A nanobody against peptidase inhibitor I78

The surface this nanobody covers, on peptidase inhibitor I78 from Erythrobacteraceae, is a strand bearing a tryptophan, the proline-containing loop that follows it, and a neighboring, largely hydrophobic patch. All structures here are modeled, so every effect on binding is a prediction rather than a measurement.

Target sequence: MASTAGNGADRAEAVPPPSNAMVCDAAPAQSFAGRGADQAVGDAILKASGARSLRWGPPNSAWTMDYREDRVNVRYDAQMIITDITCG

Starting nanobody: QVQLVETGGGSVQAGDSLTLSCAASERISSLLSIGWYRQVPGKEREPVAALVIFFNEANYADSVEGRFTISRDNAKNTMYLRMSSLKPEDTAVYYCAADRKDYYGELYDYWGQGTQVTVSS

Co-folded model of the target and the binder:
């Protein structure tokens, strides 16, 4: 979407609206896959995804079947390497 | 082999509280995760709550969030599930379960015997 000059002289270029709903988007966080799982990387993933909360998934754990649009899920393997970053 | 022993089950009325305990035969801090599952006869066992040990993070099923709290006491080597505002649909056999990595990196899961929780209207 290209925003043209309406009455928004300060109108930003076609930018996404601010995420006041904190809806998770996993795409911006995918570069963190393959990194070591730790709190600092988790904080970065949370920020990059825009989610309200982050849920860690150790290799053998089952997440519930619930879905939350404001949560980013980060699974890691037995070597503490991040393997999957998804929303839900 | 990790041994897990559940206690604290029983019969209560809707709205009551009950706390389950899970005593582990090895340090909880050495596990990958430890948590609670429940099963109603004829249905699949479902996760209720879990602790992700490395991150000290608790996760809950939607149906129990806000009502149940998982916690641990490392000195007693025991995990707890405090259940409040109990509903008849919480009636189930509750199992303690844990995941562990051995010396060679192989993953194992361990289960307790189960403890019955019955919530009457």
């Amino acid at each position: 979407m290209a925003s043209t000059a309406g009455n928004g002289a300060d109108r930003a270029e076609a930018v996404p609206p601010p995420s006041n709903a904190m809806v998770c988007d996993a795409a911006p966080a995918q570069s963190f896959a393959g990194r070591g799982a730790d709190q600092a990387v988790g904080d970065a993933i949370l920020k990059a995804s825009g989610a309200r909360s982050l849920r860690w998934g150790p290799p053998n754990s089952a997440w519930t079947m619930d879905y939350r649009e404001d949560r980013v899920n980060v699974r890691y393997d037995a070597q503490m390497i991040i393997t999957d970053i998804t929303c839900g | 082999q990790v041994q897990l022993v559940e206690t604290g089950g029983g019969s209560v009325q809707a709205g009551d509280s009950l706390t389950l305990s899970c005593a582990a035969s090895e340090r909880i801090s050495s596990l990958l995760s430890i948590g609670w599952y429940r099963q109603v006869p004829g249905k699949e066992r479902e996760p209720v709550a879990a602790l992700v040990i490395f991150f000290n993070e608790a996760n809950y099923a939607d149906s129990v969030e806000g009502r149940f709290t998982i916690s641990r006491d490392n000195a007693k080597n025991t995990m707890y599930l405090r259940m409040s505002s109990l509903k008849p649909e919480d009636t189930a056999v509750y199992y303690c379960a844990a995941d562990r990595k051995d010396y060679y990196g192989e993953l194992y899961d361990y289960w307790g015997q189960g403890t019955q929780v019955t919530v009457s209207s």

Residues are numbered sequentially along each chain, not by an antibody scheme. Every swap is in the binder, and each mutant is compared with the working design, the best one so far.

1. Is F55A with D99N predicted to bind better or worse? The binder's Phe55, in CDR2, rests against the target's Ala37, Asp38, Trp56 and Tyr76, while Asp99, in CDR3, hydrogen-bonds to the target's Asn60. Far worse, the prediction says, and no reliable pose emerges. Losing the ring probably leaves a hollow, but the two swaps are not separated here.

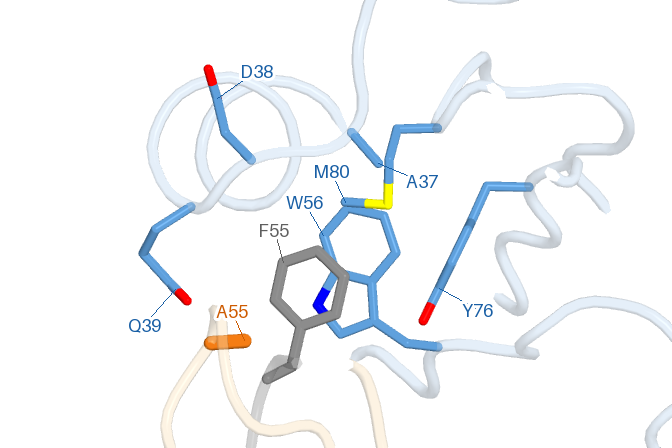
F55A near the target's Asp38, Trp56 and Tyr76, with the old side chain gray, the new one orange and target residues blue. Throughout, dashed lines are the polar contacts of just the one model drawn; the text goes by what most predictions agree on, which may be fewer bonds.

2. How does D99N alone affect the computed favorability of binding? It removes the charge from the side chain that bonds to the target's Asn60. Predicted favorability drops sharply, and the binder has no dependable placement. In this setting, the amide may be a poorer partner for Asn60 than the carboxylate.

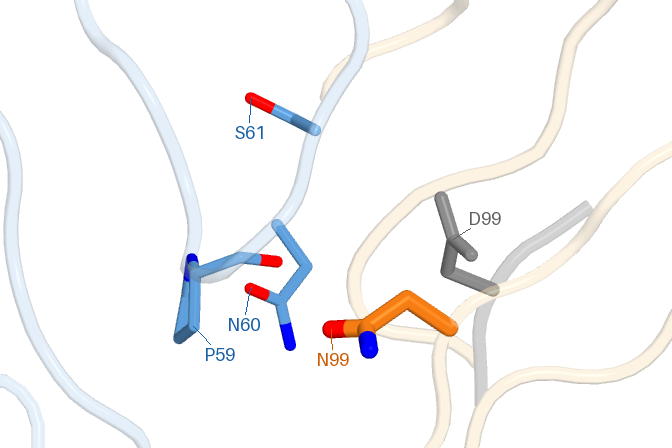
D99N beside the target's Pro59, Asn60 and Ser61.

3. Are F55N, E57M and N59Y expected to make the binder stickier? Besides Phe55, they replace CDR2's Glu57, which bonds to the backbone of the target's Trp56, and Asn59, which leans on the target's Arg55. No, it is predicted to be far less sticky, with no trustworthy pose. Losing both an aromatic ring and a hydrogen-bonding group could explain it.

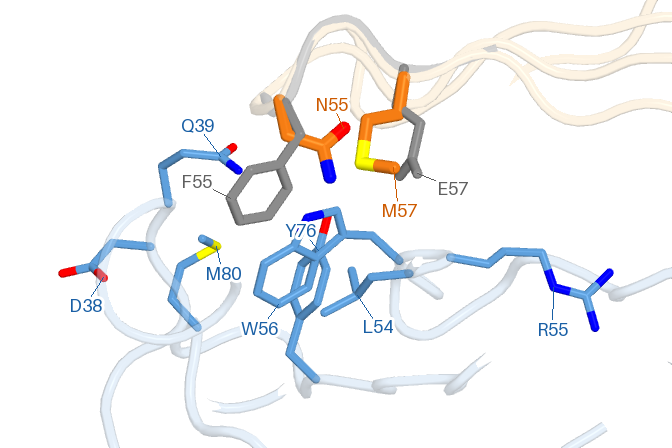
F55N and E57M near the target's Arg55, Trp56 and Tyr76, laid onto the working design's pose.

4. Do L32I, V52N and N59L help or harm? Leu32, in CDR1, touches the target's Pro59, Val52, in CDR2, touches Pro58, and Asn59 meets Arg55. They harm predicted binding greatly, and the pose is uncertain. A polar asparagine may suit a proline ring poorly, though no swap is isolated.

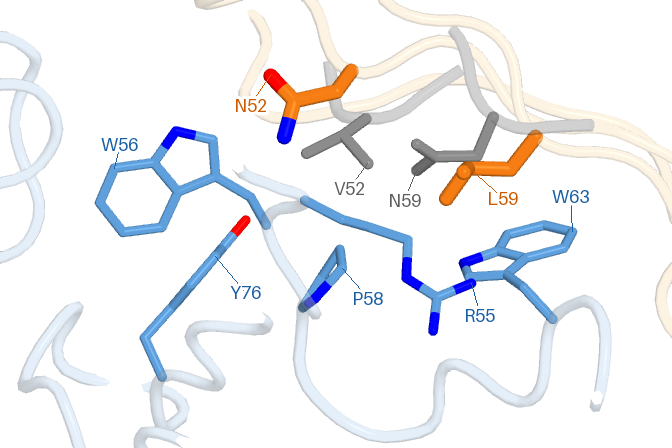
N59L and V52N near the target's Arg55, Trp56 and Pro58.

5. Would F55I, E57Q and Y103V be worth keeping? Phe55 and Glu57 both meet the target's Trp56, whereas CDR3's Tyr103 has no steady contact. No, predicted binding declines. Without a reliable pose, it is only a guess that branched isoleucine replaces a flat ring badly.

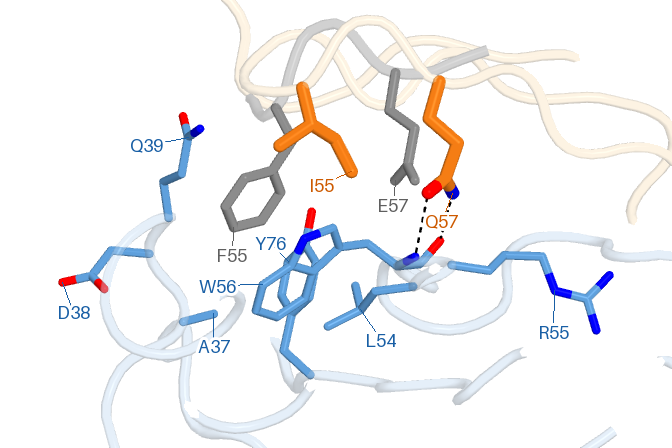
F55I and E57Q near the target's Leu54, Trp56 and Tyr76.

6. Is E57R with G105D expected to bind better or worse? Glu57 bonds to the target's Trp56 backbone, and CDR3's Gly105 just grazes Ala78. Far worse in the model, which finds no convincing pose. Arginine would bring positive charge near the target's Arg55, but giving position 105 a side chain could also matter.

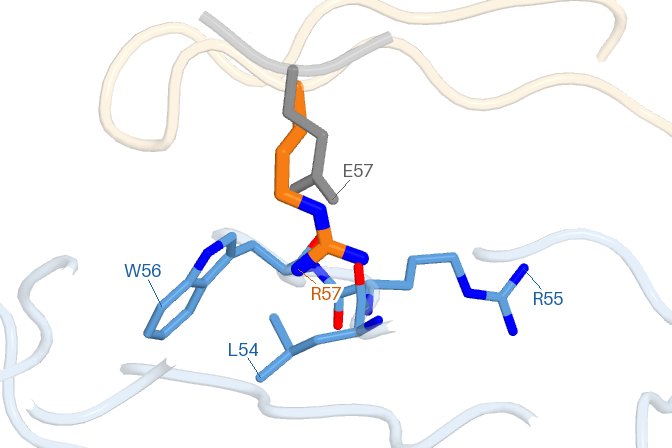
E57R by the target's Leu54, Arg55 and Trp56, laid onto the working design's pose.

7. What does N59Q do to the modeled favorability of binding? Asn59 lies against the target's Arg55. Predicted favorability rises greatly, and this mutant becomes the working design. Gln59 keeps that contact and adds a hydrogen bond to the target's Trp56 backbone, although the binder's Asp99 stops pressing on Asn60. One extra methylene probably lets the amide reach the strand.

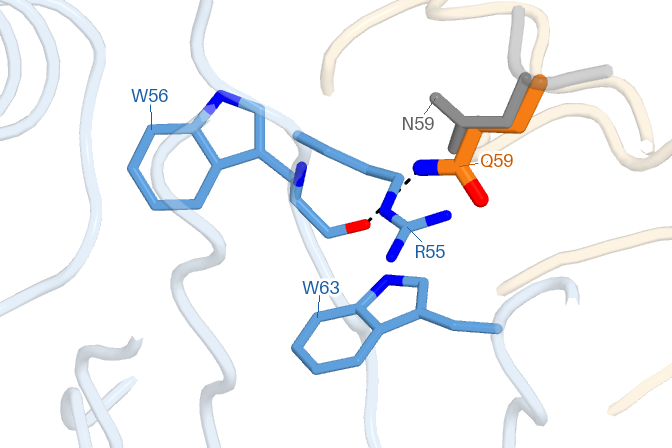
N59Q with the target's Arg55, Trp56 and Trp63.

8. Is F55M predicted to make the binder stickier? Phe55 now touches the target's Met80 as well as Ala37, Asp38, Trp56 and Tyr76. No, it is expected to be much less sticky, and no pose is dependable. Methionine is hydrophobic too, so this single swap suggests that the site needs the ring's shape as well.

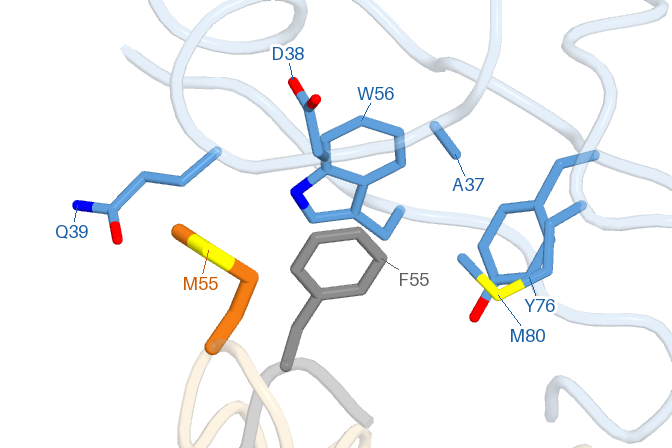
F55M among the target's Ala37, Trp56, Tyr76 and Met80.

9. Do F55Y and G105S help or harm? Phe55 occupies that same patch, and Gly105 brushes the target's Ala78 and Gln79. They do great harm to predicted binding, leaving the placement unclear. Tyrosine's hydroxyl may not fit, though the serine could equally be responsible.

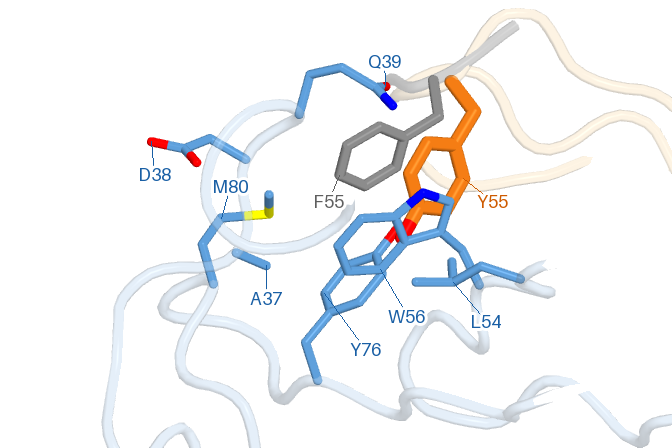
F55Y near the target's Asp38, Trp56 and Tyr76, laid onto the working design's pose.

10. If F54R were adopted, would it be worth keeping? Phe54, in CDR2, rests on the target's Met80. No, predicted binding falls steeply, without a credible pose. A charged side chain is probably a poor cover for methionine's nonpolar surface.

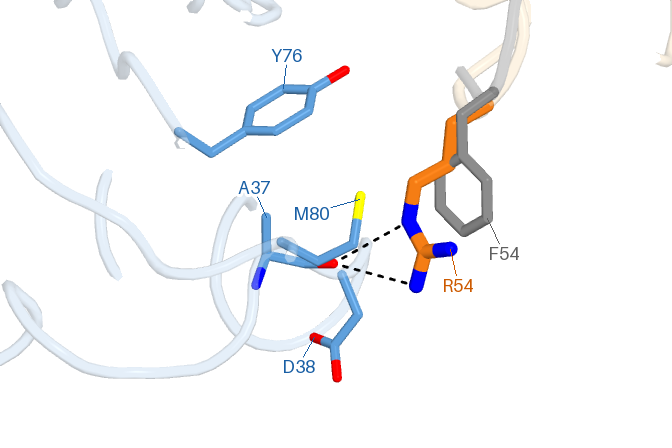
F54R near the target's Ala37, Tyr76 and Met80.

11. Is F54M with E57Y predicted to bind better or worse? The old residues meet the target's Met80 and Trp56, respectively. The prediction is far worse, and the pose is unresolved. Methionine may cover Met80 less well, or tyrosine may be too bulky beside the strand.

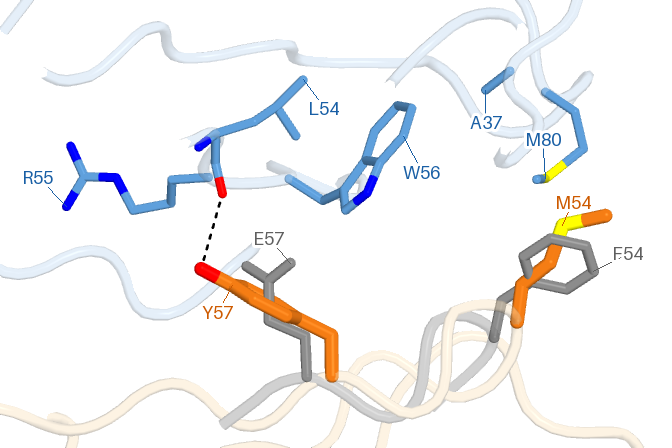
E57Y and F54M near the target's Arg55, Trp56 and Met80.

12. How do F55I and E57Q affect the predicted favorability of binding? Phe55 spans the hydrophobic patch, and Glu57 bonds to the target's Trp56 backbone. Favorability goes far down in the model. Ile55 holds on to Trp56 alone, and Gln57 only skims Leu54 and Trp56. The binder's Leu32, Ser33 and Phe54 gain contacts while Ala61 loses one, suggesting a shift that fails to make up for the missing ring.

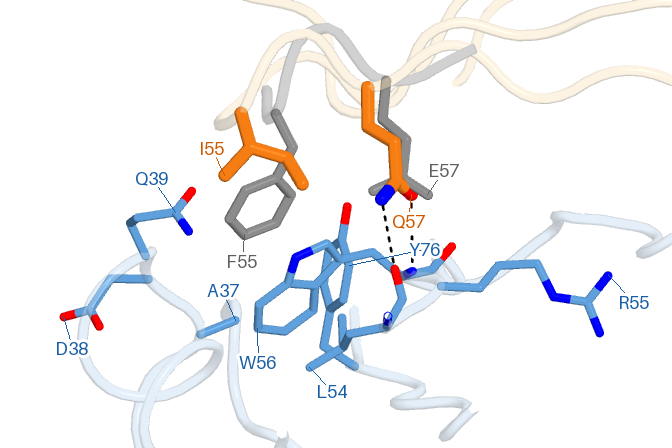
F55I and E57Q beside the target's Ala37, Leu54, Trp56 and Tyr76.

13. Are D99N and L107A expected to make the binder stickier? Asp99 by now only grazes the target's loop around Asn60, while CDR3's Leu107 lies across Pro59, Asn60 and Ala78. Yes, it is predicted to be stickier, and both swaps enter the working design. Asn99 makes little contact, but Ala107 keeps Pro59 and bonds through its backbone to Asn60. The binder's Gly105 gains a backbone bond to Gln79, and Leu32 and Ser33 reach Ala78 and Pro58, though Lys101 loses its bond to Ala78. The smaller side chain may let CDR3 settle differently.

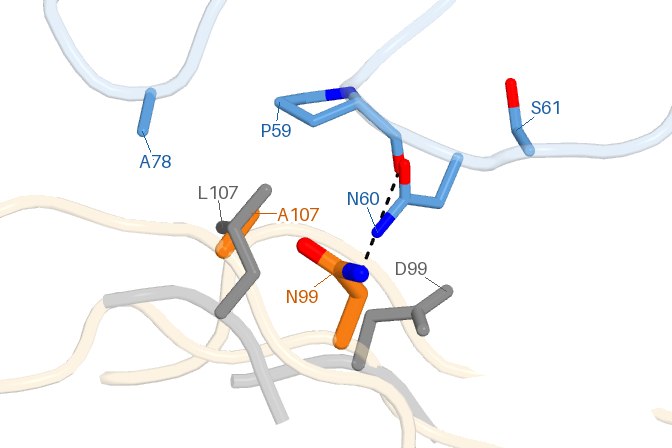
L107A and D99N by the target's Pro59, Asn60 and Ala78.

14. Does the reversal A107L help or harm? Ala107 touches the target's Pro59 and bonds to Asn60. The swap harms predicted binding greatly. Leucine regains its broader contact and Lys101 its bond, but the backbone bond to Asn60 goes, as do contacts from the binder's Leu32, Ser33 and Tyr37. Alanine thus matters in this background, perhaps by allowing a closer approach.

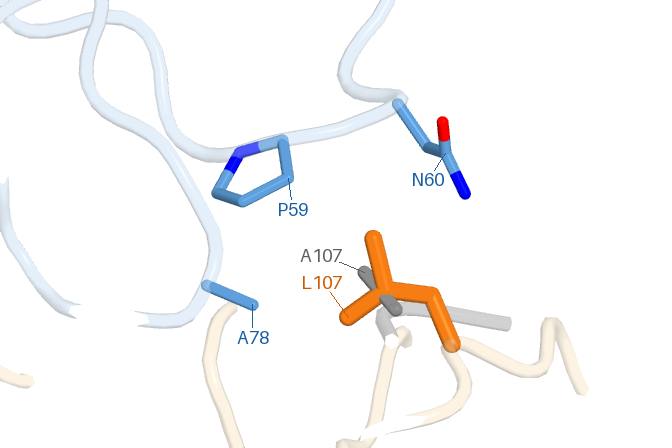
A107L against the target's Pro59, Asn60 and Ala78.

15. Would E57Q, A107L and D109N together be worth keeping? Glu57 now only skims the target's Leu54, Arg55 and Trp56, Ala107 meets Pro59 and Asn60, and CDR3's Asp109 grazes Asn60. Yes, predicted binding improves, and all three are carried forward. Gln57 bonds to the backbones of Leu54 and Trp56, Leu107 covers Pro59, Asn60 and Ala78, and Asn109 stays marginal. The binder's Asp62, Asn99 and Lys101 gain hydrogen bonds, while the recent gains at Leu32, Ser33 and Gly105 vanish. Since leucine alone hurts, the other two swaps apparently outweigh or remove its cost. Glutamine, able both to donate and to accept hydrogen bonds, is the likelier contributor, but it is not tested alone.

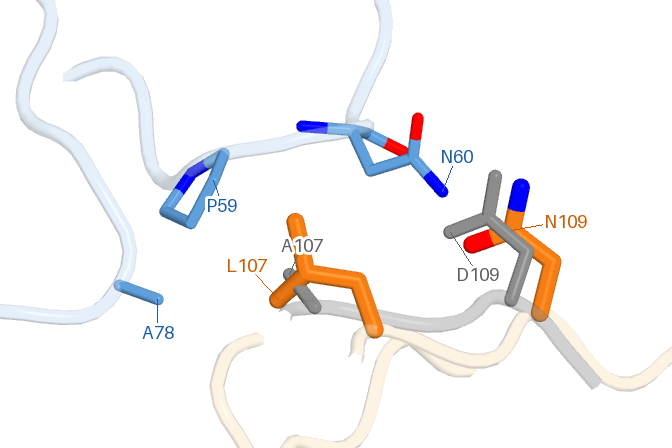
A107L and D109N near the target's Pro59, Asn60 and Ala78.

16. Is F55H expected to bind better or worse? Phe55 still sits among the target's Ala37, Asp38, Trp56, Tyr76 and Met80. Far worse by prediction, with no settled pose. Histidine keeps a flat ring, but probably one too small and polar for this patch.

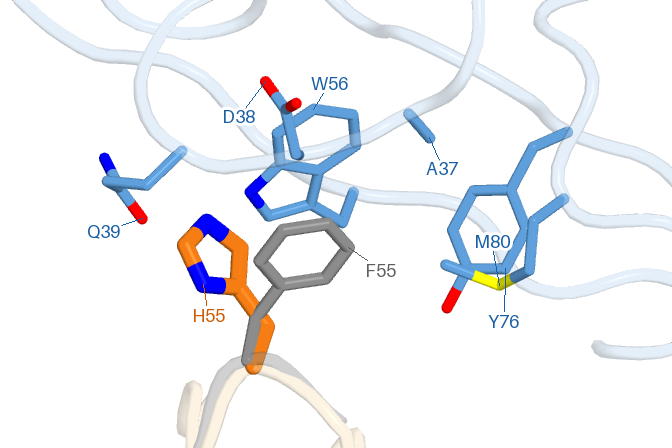
F55H near the target's Trp56, Tyr76 and Met80, laid onto the working design's pose.

17. What happens to the modeled favorability of binding with F55I and G105L? Phe55 holds the same patch, and Gly105 is at the edge of the target's Ala78. Computed favorability plunges, and the pose cannot be trusted. This fits a need for phenylalanine, although leucine might also distort CDR3.

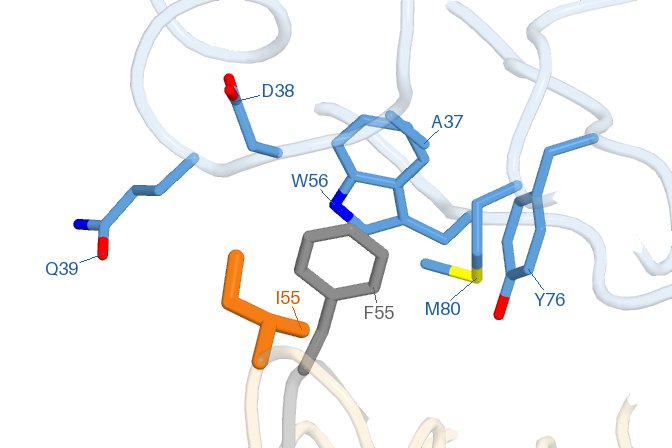
F55I among the target's Ala37, Trp56, Tyr76 and Met80.

18. Is N109T predicted to make the binder stickier? Asn109 hardly touches the target's Asn60. No, it is expected to be about the same, so the working design stays. Thr109 is just as peripheral. The binder's Asn99 trades its bond to Asn60 for one to Ser61, which Ser33 also bonds to, and these shifts seem to make little net difference.

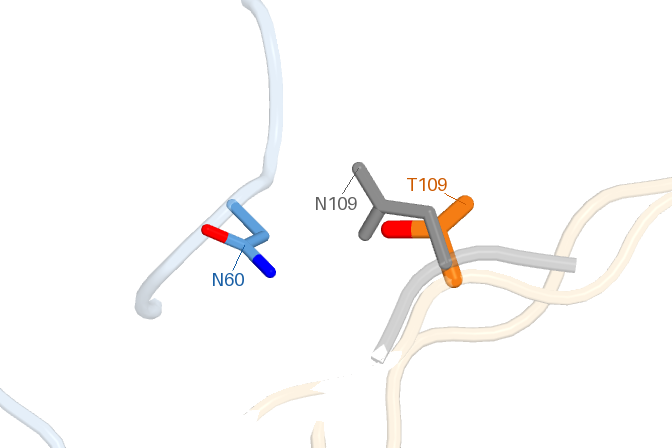
N109T beside the target's Asn60.

The best design overall is mutant 15, which carries E57Q, N59Q, D99N and D109N. It has a confidently modeled interface and is predicted to bind far better than the start.

Final nanobody: QVQLVETGGGSVQAGDSLTLSCAASERISSLLSIGWYRQVPGKEREPVAALVIFFNQAQYADSVEGRFTISRDNAKNTMYLRMSSLKPEDTAVYYCAANRKDYYGELYNYWGQGTQVTVSS

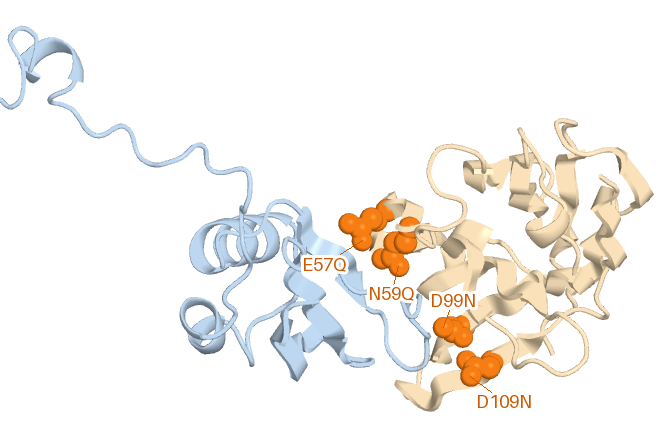
The whole final complex, with the target pale blue, the binder pale orange and side chains that differ from the start as orange spheres.

Against this target, the predictions favor phenylalanine at binder position 55, in the patch formed by the target's Ala37, Asp38, Trp56, Tyr76 and Met80, with Phe54 also covering Met80. They favor amides long enough to bond to the target's strand backbone at Leu54 and Trp56: clearly Gln59 and, less certainly, Gln57.

Along the target's loop, the favored design sets nonpolar Val52, Leu32 and Leu107 against Pro58 and Pro59, while Asn99 and Lys101 bond to the backbones of Asn60 and Ala78. Its framework adds contacts with the target's Ala62, Trp63, Thr64 and Asp66, and a salt bridge from the binder's Glu65 to Arg68. Positions 99 and 107 depend on their company and are best judged together with 57 and 109, while 109 itself accepts asparagine or threonine.

The predictions argue against replacing either phenylalanine, especially with methionine or histidine at 55 or arginine at 54. Large non-amide residues at 57 and any side chain at 105 also appear only in poorer mutants, though always alongside other swaps.